The starting design is an antibody Fv set against a DUF952 domain-containing protein from Paracholeplasma. Its heavy chain is HC and its light chain LC, each numbered sequentially.

Target: MIIVNMPMALIDEQPLGISLLENNPFIHASTPELFHRVLPKLIDKTDLAIILIDETKLDSVVKYEDKNNNQLFYPHIYGPINRAAIVSIHPFVVKDGQWIPPERIASDFEF

Starting design: VH: EVKLHQSGAELVNPGASVKISCKAPGYNFTFGSMEWVKQRPGHGLEWIGEILLRSRKTNYNEKFKDKATFTADTSSNTAYMQLSSLTSDDSAVYYCAKDVFQYWGQGTTVTVSS VL: DIELTQSPSSMYASLGERVTITCKASQDIDDDLNWFQQKPGKSPKTLIYHASKLMDGVPSRFSGSGSGQDYSLIISSLEFEDMGIYYCLQWYNINSTFGGGTKLELK

Backbone model:
């Protein structure tokens, strides 16, 4: 499972993520293991969505890359996100400086 | 507002092991990481490593990879660091921190008897 | 490893004075830097995360600035309770590193 954040305004795109690909050859994603590193960069943003993706169902190629040469390998989705790969879509909600995970995401992170 | 509670001070013999606990709030415990830090008297802060609490994946500072071992118990919302083969150089205050060093524990003093 | 160089290593300042502490990284760390305060006999407390974001409950006289390799912690008007040691830390790569610390003492 991998995690994509994007503006809530983009979640109805067909195909999903096409606007993000206008300025970048891939859509940025994270893993549950690395998402805690992304959260501090998202806290002050508004109107974000969090999208859970089953990468085994993606039509687009996923590459795990260390673009910043910092030994952190993030999944990059080289193409749009097909709807069959989407597990769920949630608003990104922050309260008192802390992200409030949706019930499904909280359950997935407690294995 | 997040409070991390560490286990109490330890007085131990050279060559022994010690296990320090760090208890966090229950909600979202497995979301993120637990980091561990060493501070010797008169010295600065030194990163020991982290554990990713969902996957249990560990990342150690190379200096400590044969010294420290990280574990976690999600049923008790507690992370652990075990220090092995203790010497006088291991006498220090040890801290846990959570979620990329946003919150800190109160510290656990380990004293290795001479 | 990414080296962080704090300046100064120690300083004296008067109440109400503006204090600036710097942290220089050996490479671009993309704002992945936190500032901590450690008062005598206490654990560290996070003041600033991600270069400039003030932690909840931290007085507004504290601020963080900078980008790339050069970062600063600023205390706009020093208070008695601000005495202690200040540390920076980078979390840009897998191996986090601390700066050497800056001891802040009252005149």

HC F31 rests among the target's F35, L39, W99 and F109, and LC W91 lies against R37, P40 and K41. Salt bridges join HC E50 to target R37, LC D32 to K41, and LC K53 to D44. All structures and binding changes here are predictions, not measurements. Each trial alters the baseline, the best design so far; residues without a chain label belong to the target.

## Trial 1

Q: HC L52 touches E33, while LC Y92 contacts N68 and N70, hydrogen-bonding to both. What does HC L52R + LC Y92L do?

A: Predicted affinity is about the same, and the baseline stays. HC R52 still touches E33, but LC L92 keeps only its backbone bond to N70. The pose shifts, and new HC contacts with P32 and E33 may offset the losses.

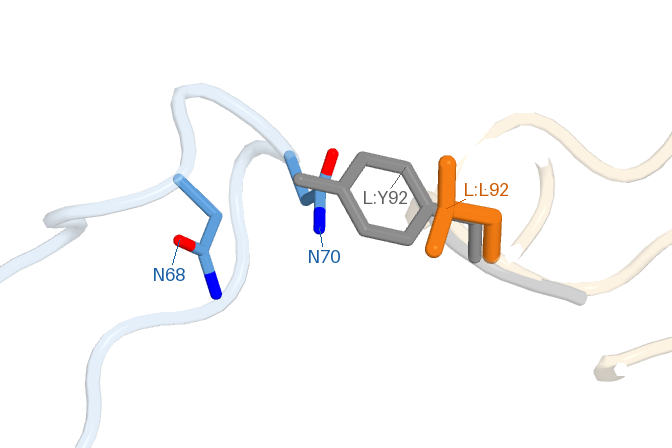
LC Y92L beside N68 and N70, with the old side chain gray, the new one orange and target residues blue. Throughout, dashed lines are the polar contacts of just the one model drawn; the text follows the consensus of the predictions, so the two can differ.

## Trial 2

Q: LC D30 has no steady contact, and LC D32 pairs with K41. How does LC D30Y + D32E fare?

A: Computed binding goes down sharply. The model cannot place the antibody with confidence, so no contacts explain the loss or separate the replacements.

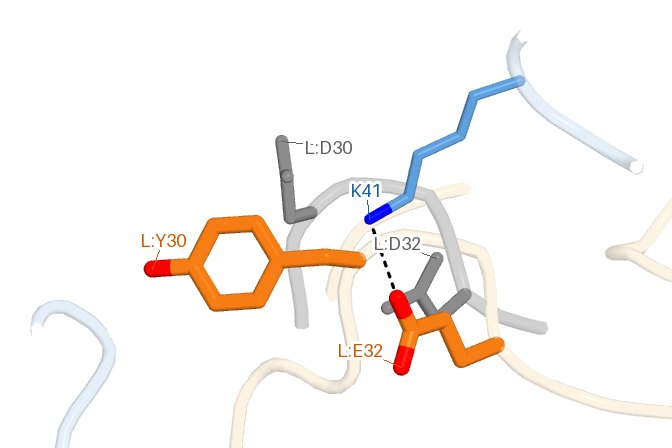
LC D30Y + D32E near K41.

## Trial 3

Q: HC V100 touches H36; LC W91 lies along R37, P40 and K41 and bonds to R37 through its backbone. What follows from HC V100Y + LC W91A?

A: Predicted affinity is much lower, with no reliable pose. Alanine gives up a broad packing surface and tyrosine demands more room than valine, so either could be responsible.

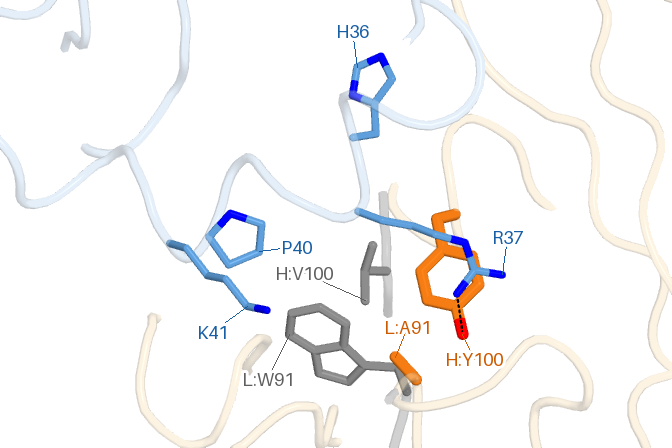
HC V100Y + LC W91A with H36, R37, P40 and K41.

## Trial 4

Q: HC F31 sits in its hydrophobic patch, and LC I94 only grazes R37, N70, Q71 and L72. What about HC F31H + LC I94F?

A: The predicted effect is strongly negative, and the pose is uncertain. Polar histidine may suit that patch poorly, though the bulkier LC F94 could also contribute.

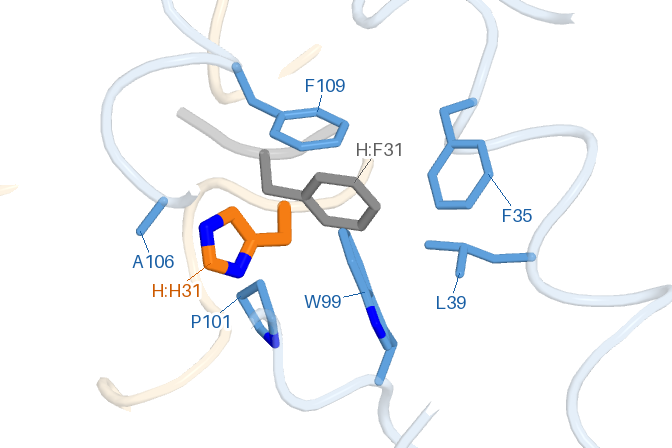
HC F31H among F35, L39, W99 and F109.

## Trial 5

Q: HC N28 touches P101, HC T30 has no lasting partner, and LC Y92 holds N68 and N70. Does HC N28F + T30S + LC Y92F matter?

A: Computed binding holds level, so nothing is kept. HC F28 meets Q98 and HC S30 stays free. LC F92 loses the hydrogen bond to N68 but retains the packing, suggesting the hydroxyl is dispensable.

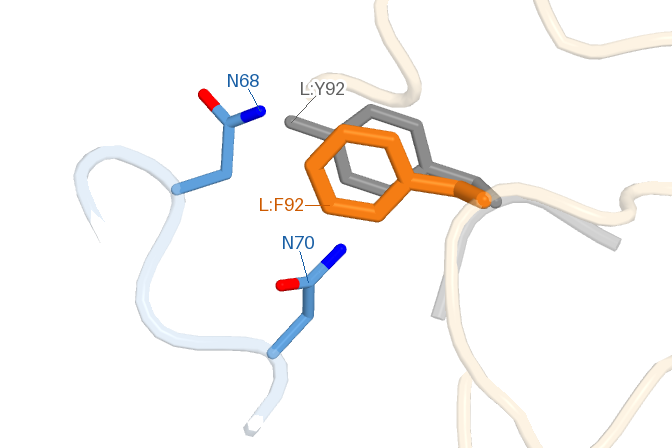
LC Y92F against N68 and N70.

## Trial 6

Q: HC T30 makes no steady contact, whereas HC E50 pairs with R37. Where does HC T30V + E50H lead?

A: Predicted affinity is lower. In a shifted pose, HC V30 reaches D108 and HC H50 has no partner. The lost salt bridge is a doubtful explanation, since it also disappears in trials 1 and 5 without a net cost.

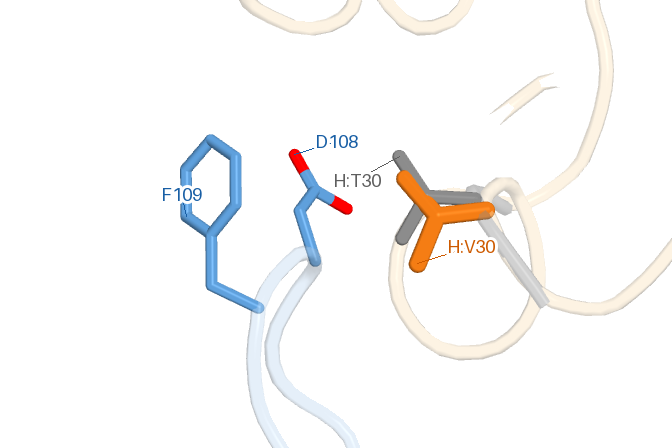
HC T30V near D108 and F109, with the old binder laid onto the new pose.

## Trial 7

Q: HC S55 lies against E33, and HC R56 has no regular contact. What comes of HC S55R + R56F?

A: Computed binding goes down. Arginine beside a glutamate sounds attractive, but no dependable pose emerges, and the cause stays open.

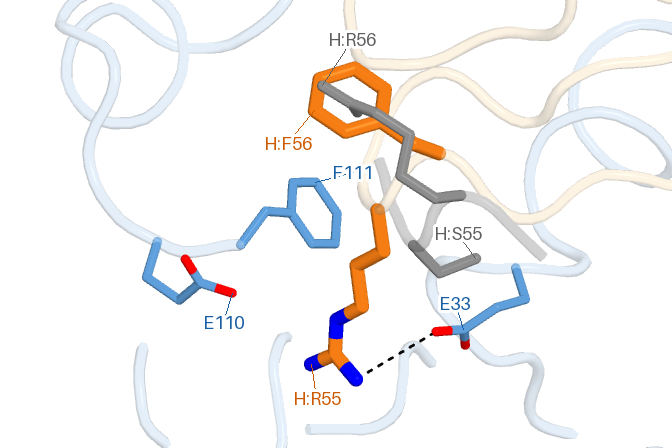
HC S55R + R56F near E33, E110 and F111.

## Trial 8

Q: LC D32 forms its salt bridge with K41, and LC N93 touches N70. What happens with LC D32N + N93H?

A: Predicted affinity is higher, and both replacements enter the baseline. The pose shifts: LC N32 has no steady partner, while LC H93 reaches both N70 and Q71. The ring's wider coverage of this loop may help, though the pair is not separated.

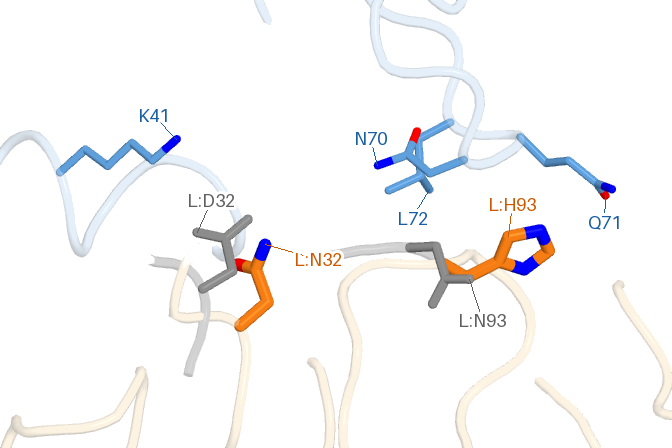
LC D32N + N93H with K41, N70, Q71 and L72.

## Trial 9

Q: In this baseline HC D99 touches H36, and LC Y92 bonds to N68 and N70. How does HC D99N + LC Y92F compare?

A: The predicted effect is positive, and both are carried forward. HC N99 has no steady contact, LC F92 lies against N68 and N70, and LC W91 regains P40. Removing a charge at the interface may help, but neither replacement is tested alone.

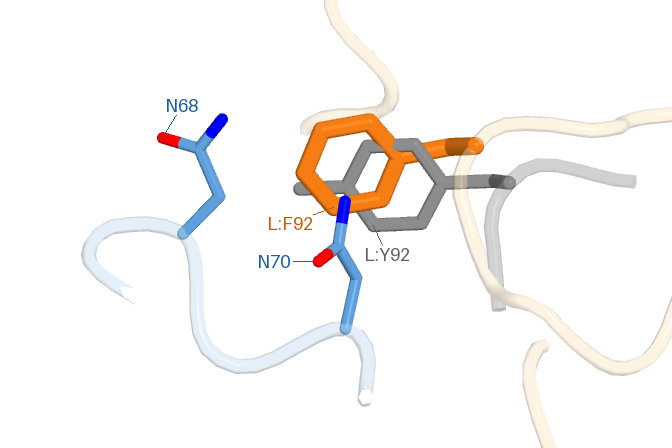
LC Y92F beside N68 and N70.

## Trial 10

Q: LC F92 and H93 together cover N68, N70 and Q71. What is the effect of LC F92N + H93N?

A: Computed binding goes down. The asparagines contact only N70, and LC I94 loses its backbone hydrogen bond to that residue. Even a polar loop, it seems, can prefer rings to small polar side chains.

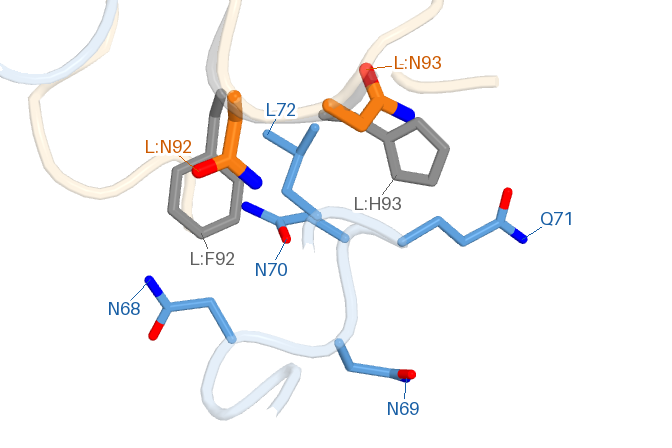
LC F92N + H93N along the target loop from N68 to L72.

## Trial 11

Q: HC N28 now lacks a steady contact; LC I94 bonds to the N70 backbone and touches Q71 and L72. What does HC N28F + LC I94L bring?

A: Predicted affinity is essentially unchanged, and the baseline stands. HC F28 reaches P101 to no evident benefit. LC L94 repeats isoleucine's contacts, as a similar aliphatic side chain might.

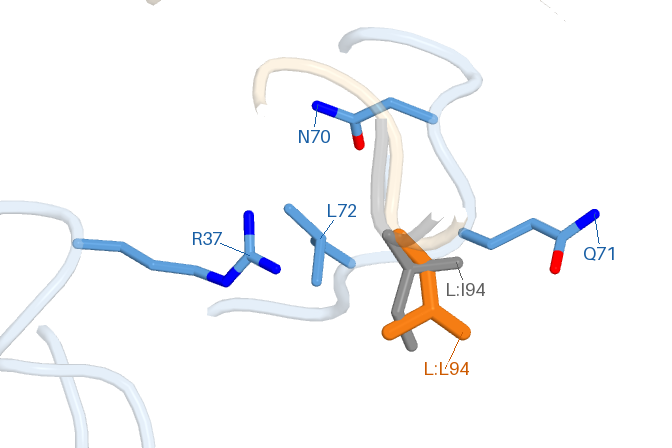
LC I94L with R37, N70, Q71 and L72.

## Trial 12

Q: HC V100 brushes H36 and R37, and LC D30 now pairs with K41. How does HC V100Y + LC D30L turn out?

A: The predicted effect is strongly negative. HC Y100 presses on H36 and R37 and hydrogen-bonds to R37, while LC L30 loses the salt bridge and just grazes N68. Added contacts are no guarantee. Both replacements are suspect, since trial 3 also has HC V100Y and trial 2 also removes the LC 30 acid.

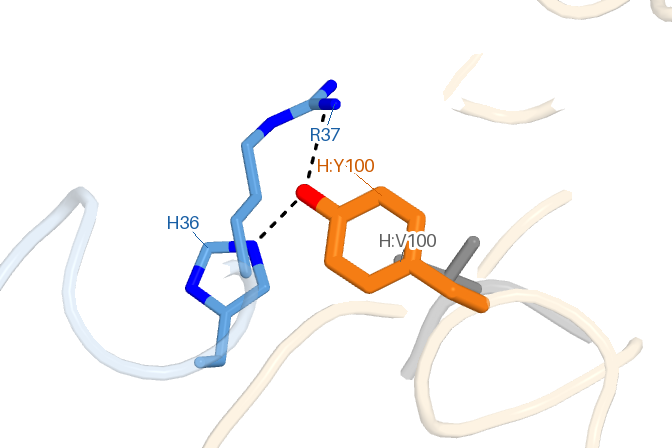
HC V100Y beside H36 and R37.

## Trial 13

Q: HC G32 scarcely meets H36, and LC F92 rests on N68 and N70. What results from HC G32K + LC F92W?

A: Computed binding goes down steeply. LC W92 keeps the same partners. HC K32 bonds to Q98, and its neighbour HC F31 moves from F35, H36 and L39 toward P101 and A106. The lysine is the likelier culprit, perhaps unwelcome so near H36 and the basic R37.

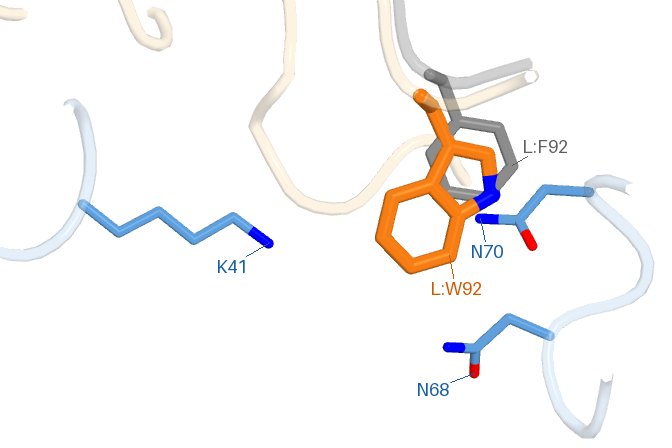
LC F92W with K41, N68 and N70.

## Trial 14

Q: HC Y103 skims Q98, while LC H50 lies on P40 and K41. What does HC Y103T + LC H50R change?

A: The predicted effect is neutral, and neither is kept. HC T103 loses a marginal contact. LC R50 preserves the packing but puts positive charge near K41, apparently at little net cost.

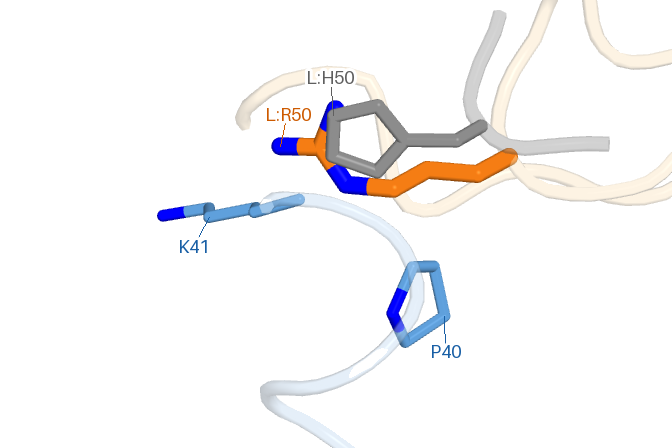
LC H50R against P40 and K41.

## Trial 15

Q: HC F31 contacts F35, H36, L39 and W99, and HC S33 lightly touches H36. What about HC F31I + S33L?

A: Predicted affinity is far lower. HC L33 settles against H36, but HC I31 reaches only P101, and the LC D30 salt bridge disappears. Together with trial 4, this suggests that hydrophobicity and an aromatic ring both matter at HC 31, though leucine may also crowd the site.

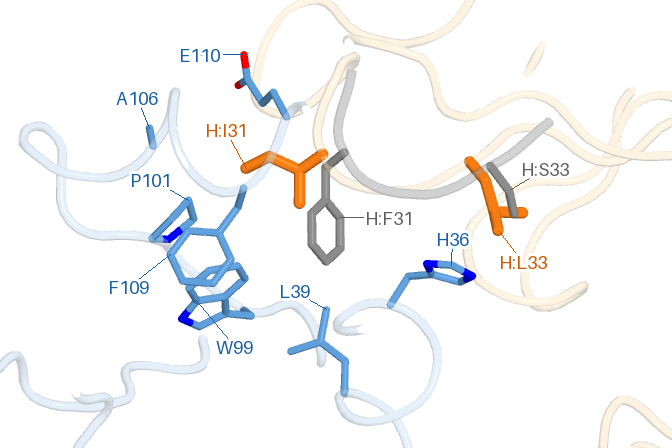
HC F31I + S33L with H36, L39, W99 and P101.

## Trial 16

Q: HC G32 grazes H36, HC R54 touches P32 and bonds to the F109 backbone, and LC D30 pairs with K41. How does HC G32D + R54S + LC D30E fare?

A: Computed binding goes up, and all three join the baseline. The new side chains make only faint contacts: HC D32 with H36, HC S54 with P32 and E33, and LC E30 with N68. The gain may be indirect, as HC N28 meets P101, HC S33 meets H36, and HC F31 trades F35, H36 and L39 for I105.

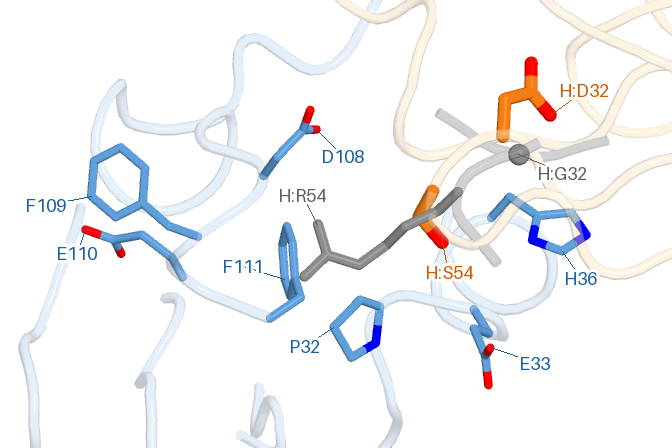
HC G32D + R54S near P32, E33, H36 and F109.

## Trial 17

Q: HC D32 is at the edge of H36, and HC S54 at the edge of P32 and E33. What happens on reverting them with HC D32G + S54R?

A: Predicted affinity is lower. HC G32 still grazes H36, while HC R54 contacts P32, E33, D108 and F109. HC F31 returns to its earlier partners, and the contacts gained in trial 16 vanish. With LC E30 held constant, the HC D32 and S54 pair evidently helps, perhaps by reseating the loop that carries HC F31.

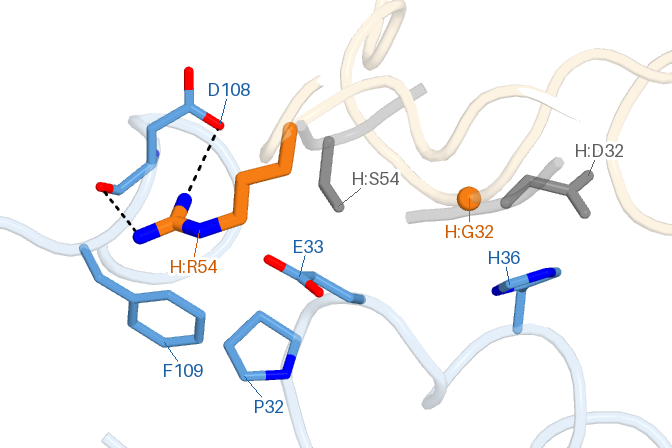
HC D32G + S54R with P32, E33, H36, D108 and F109.

## Trial 18

Q: HC S55 hydrogen-bonds to E33, and LC F92 covers N68 and N70. What does HC S55N + LC F92W do?

A: Computed binding stays about level, leaving the baseline in place. HC N55 loses the bond, and LC W92 keeps phenylalanine's contacts. Tryptophan appears tolerated here, which strengthens the case against HC G32K in trial 13.

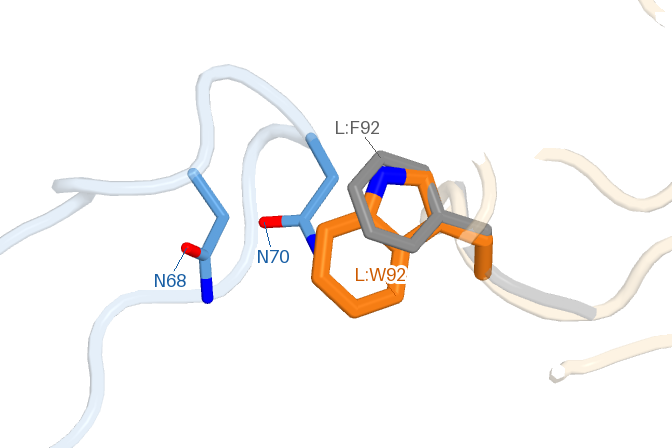
LC F92W against N68 and N70.

## What the target wants

The best design comes from trial 16 and carries HC G32D + R54S + D99N and LC D30E + D32N + Y92F + N93H. Its predicted affinity is far higher than at the start, and its interface is modelled with confidence.

Final design: VH: EVKLHQSGAELVNPGASVKISCKAPGYNFTFDSMEWVKQRPGHGLEWIGEILLSSRKTNYNEKFKDKATFTADTSSNTAYMQLSSLTSDDSAVYYCAKNVFQYWGQGTTVTVSS VL: DIELTQSPSSMYASLGERVTITCKASQDIEDNLNWFQQKPGKSPKTLIYHASKLMDGVPSRFSGSGSGQDYSLIISSLEFEDMGIYYCLQWFHINSTFGGGTKLELK

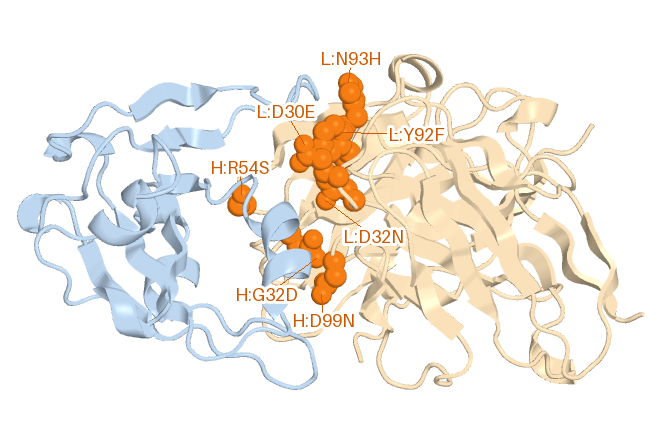
The final complex, target pale blue and binder pale orange, with side chains that differ from the start as orange spheres.

The predictions favor phenylalanine at HC 31, against P32, W99, P101, I105 and A106, and tryptophan at LC 91, over R37 and P40. Compact HC S33 and V100 meet H36, HC N99 bonds to Q98, and LC K53 keeps its salt bridge with D44. The loop from N68 to L72 favors rings at LC 92 and 93, with isoleucine or leucine at LC 94 making a backbone bond to N70. Aspartate at HC 32 and serine at HC 54 are favored as a pair.

Because replacements come in groups, the warnings are inferences. The predictions argue against losing the HC F31 or LC W91 rings, placing lysine at HC 32 or tyrosine at HC 100, and putting a hydrophobic residue at LC 30. They favor a good overall fit above any single added salt bridge or hydrogen bond.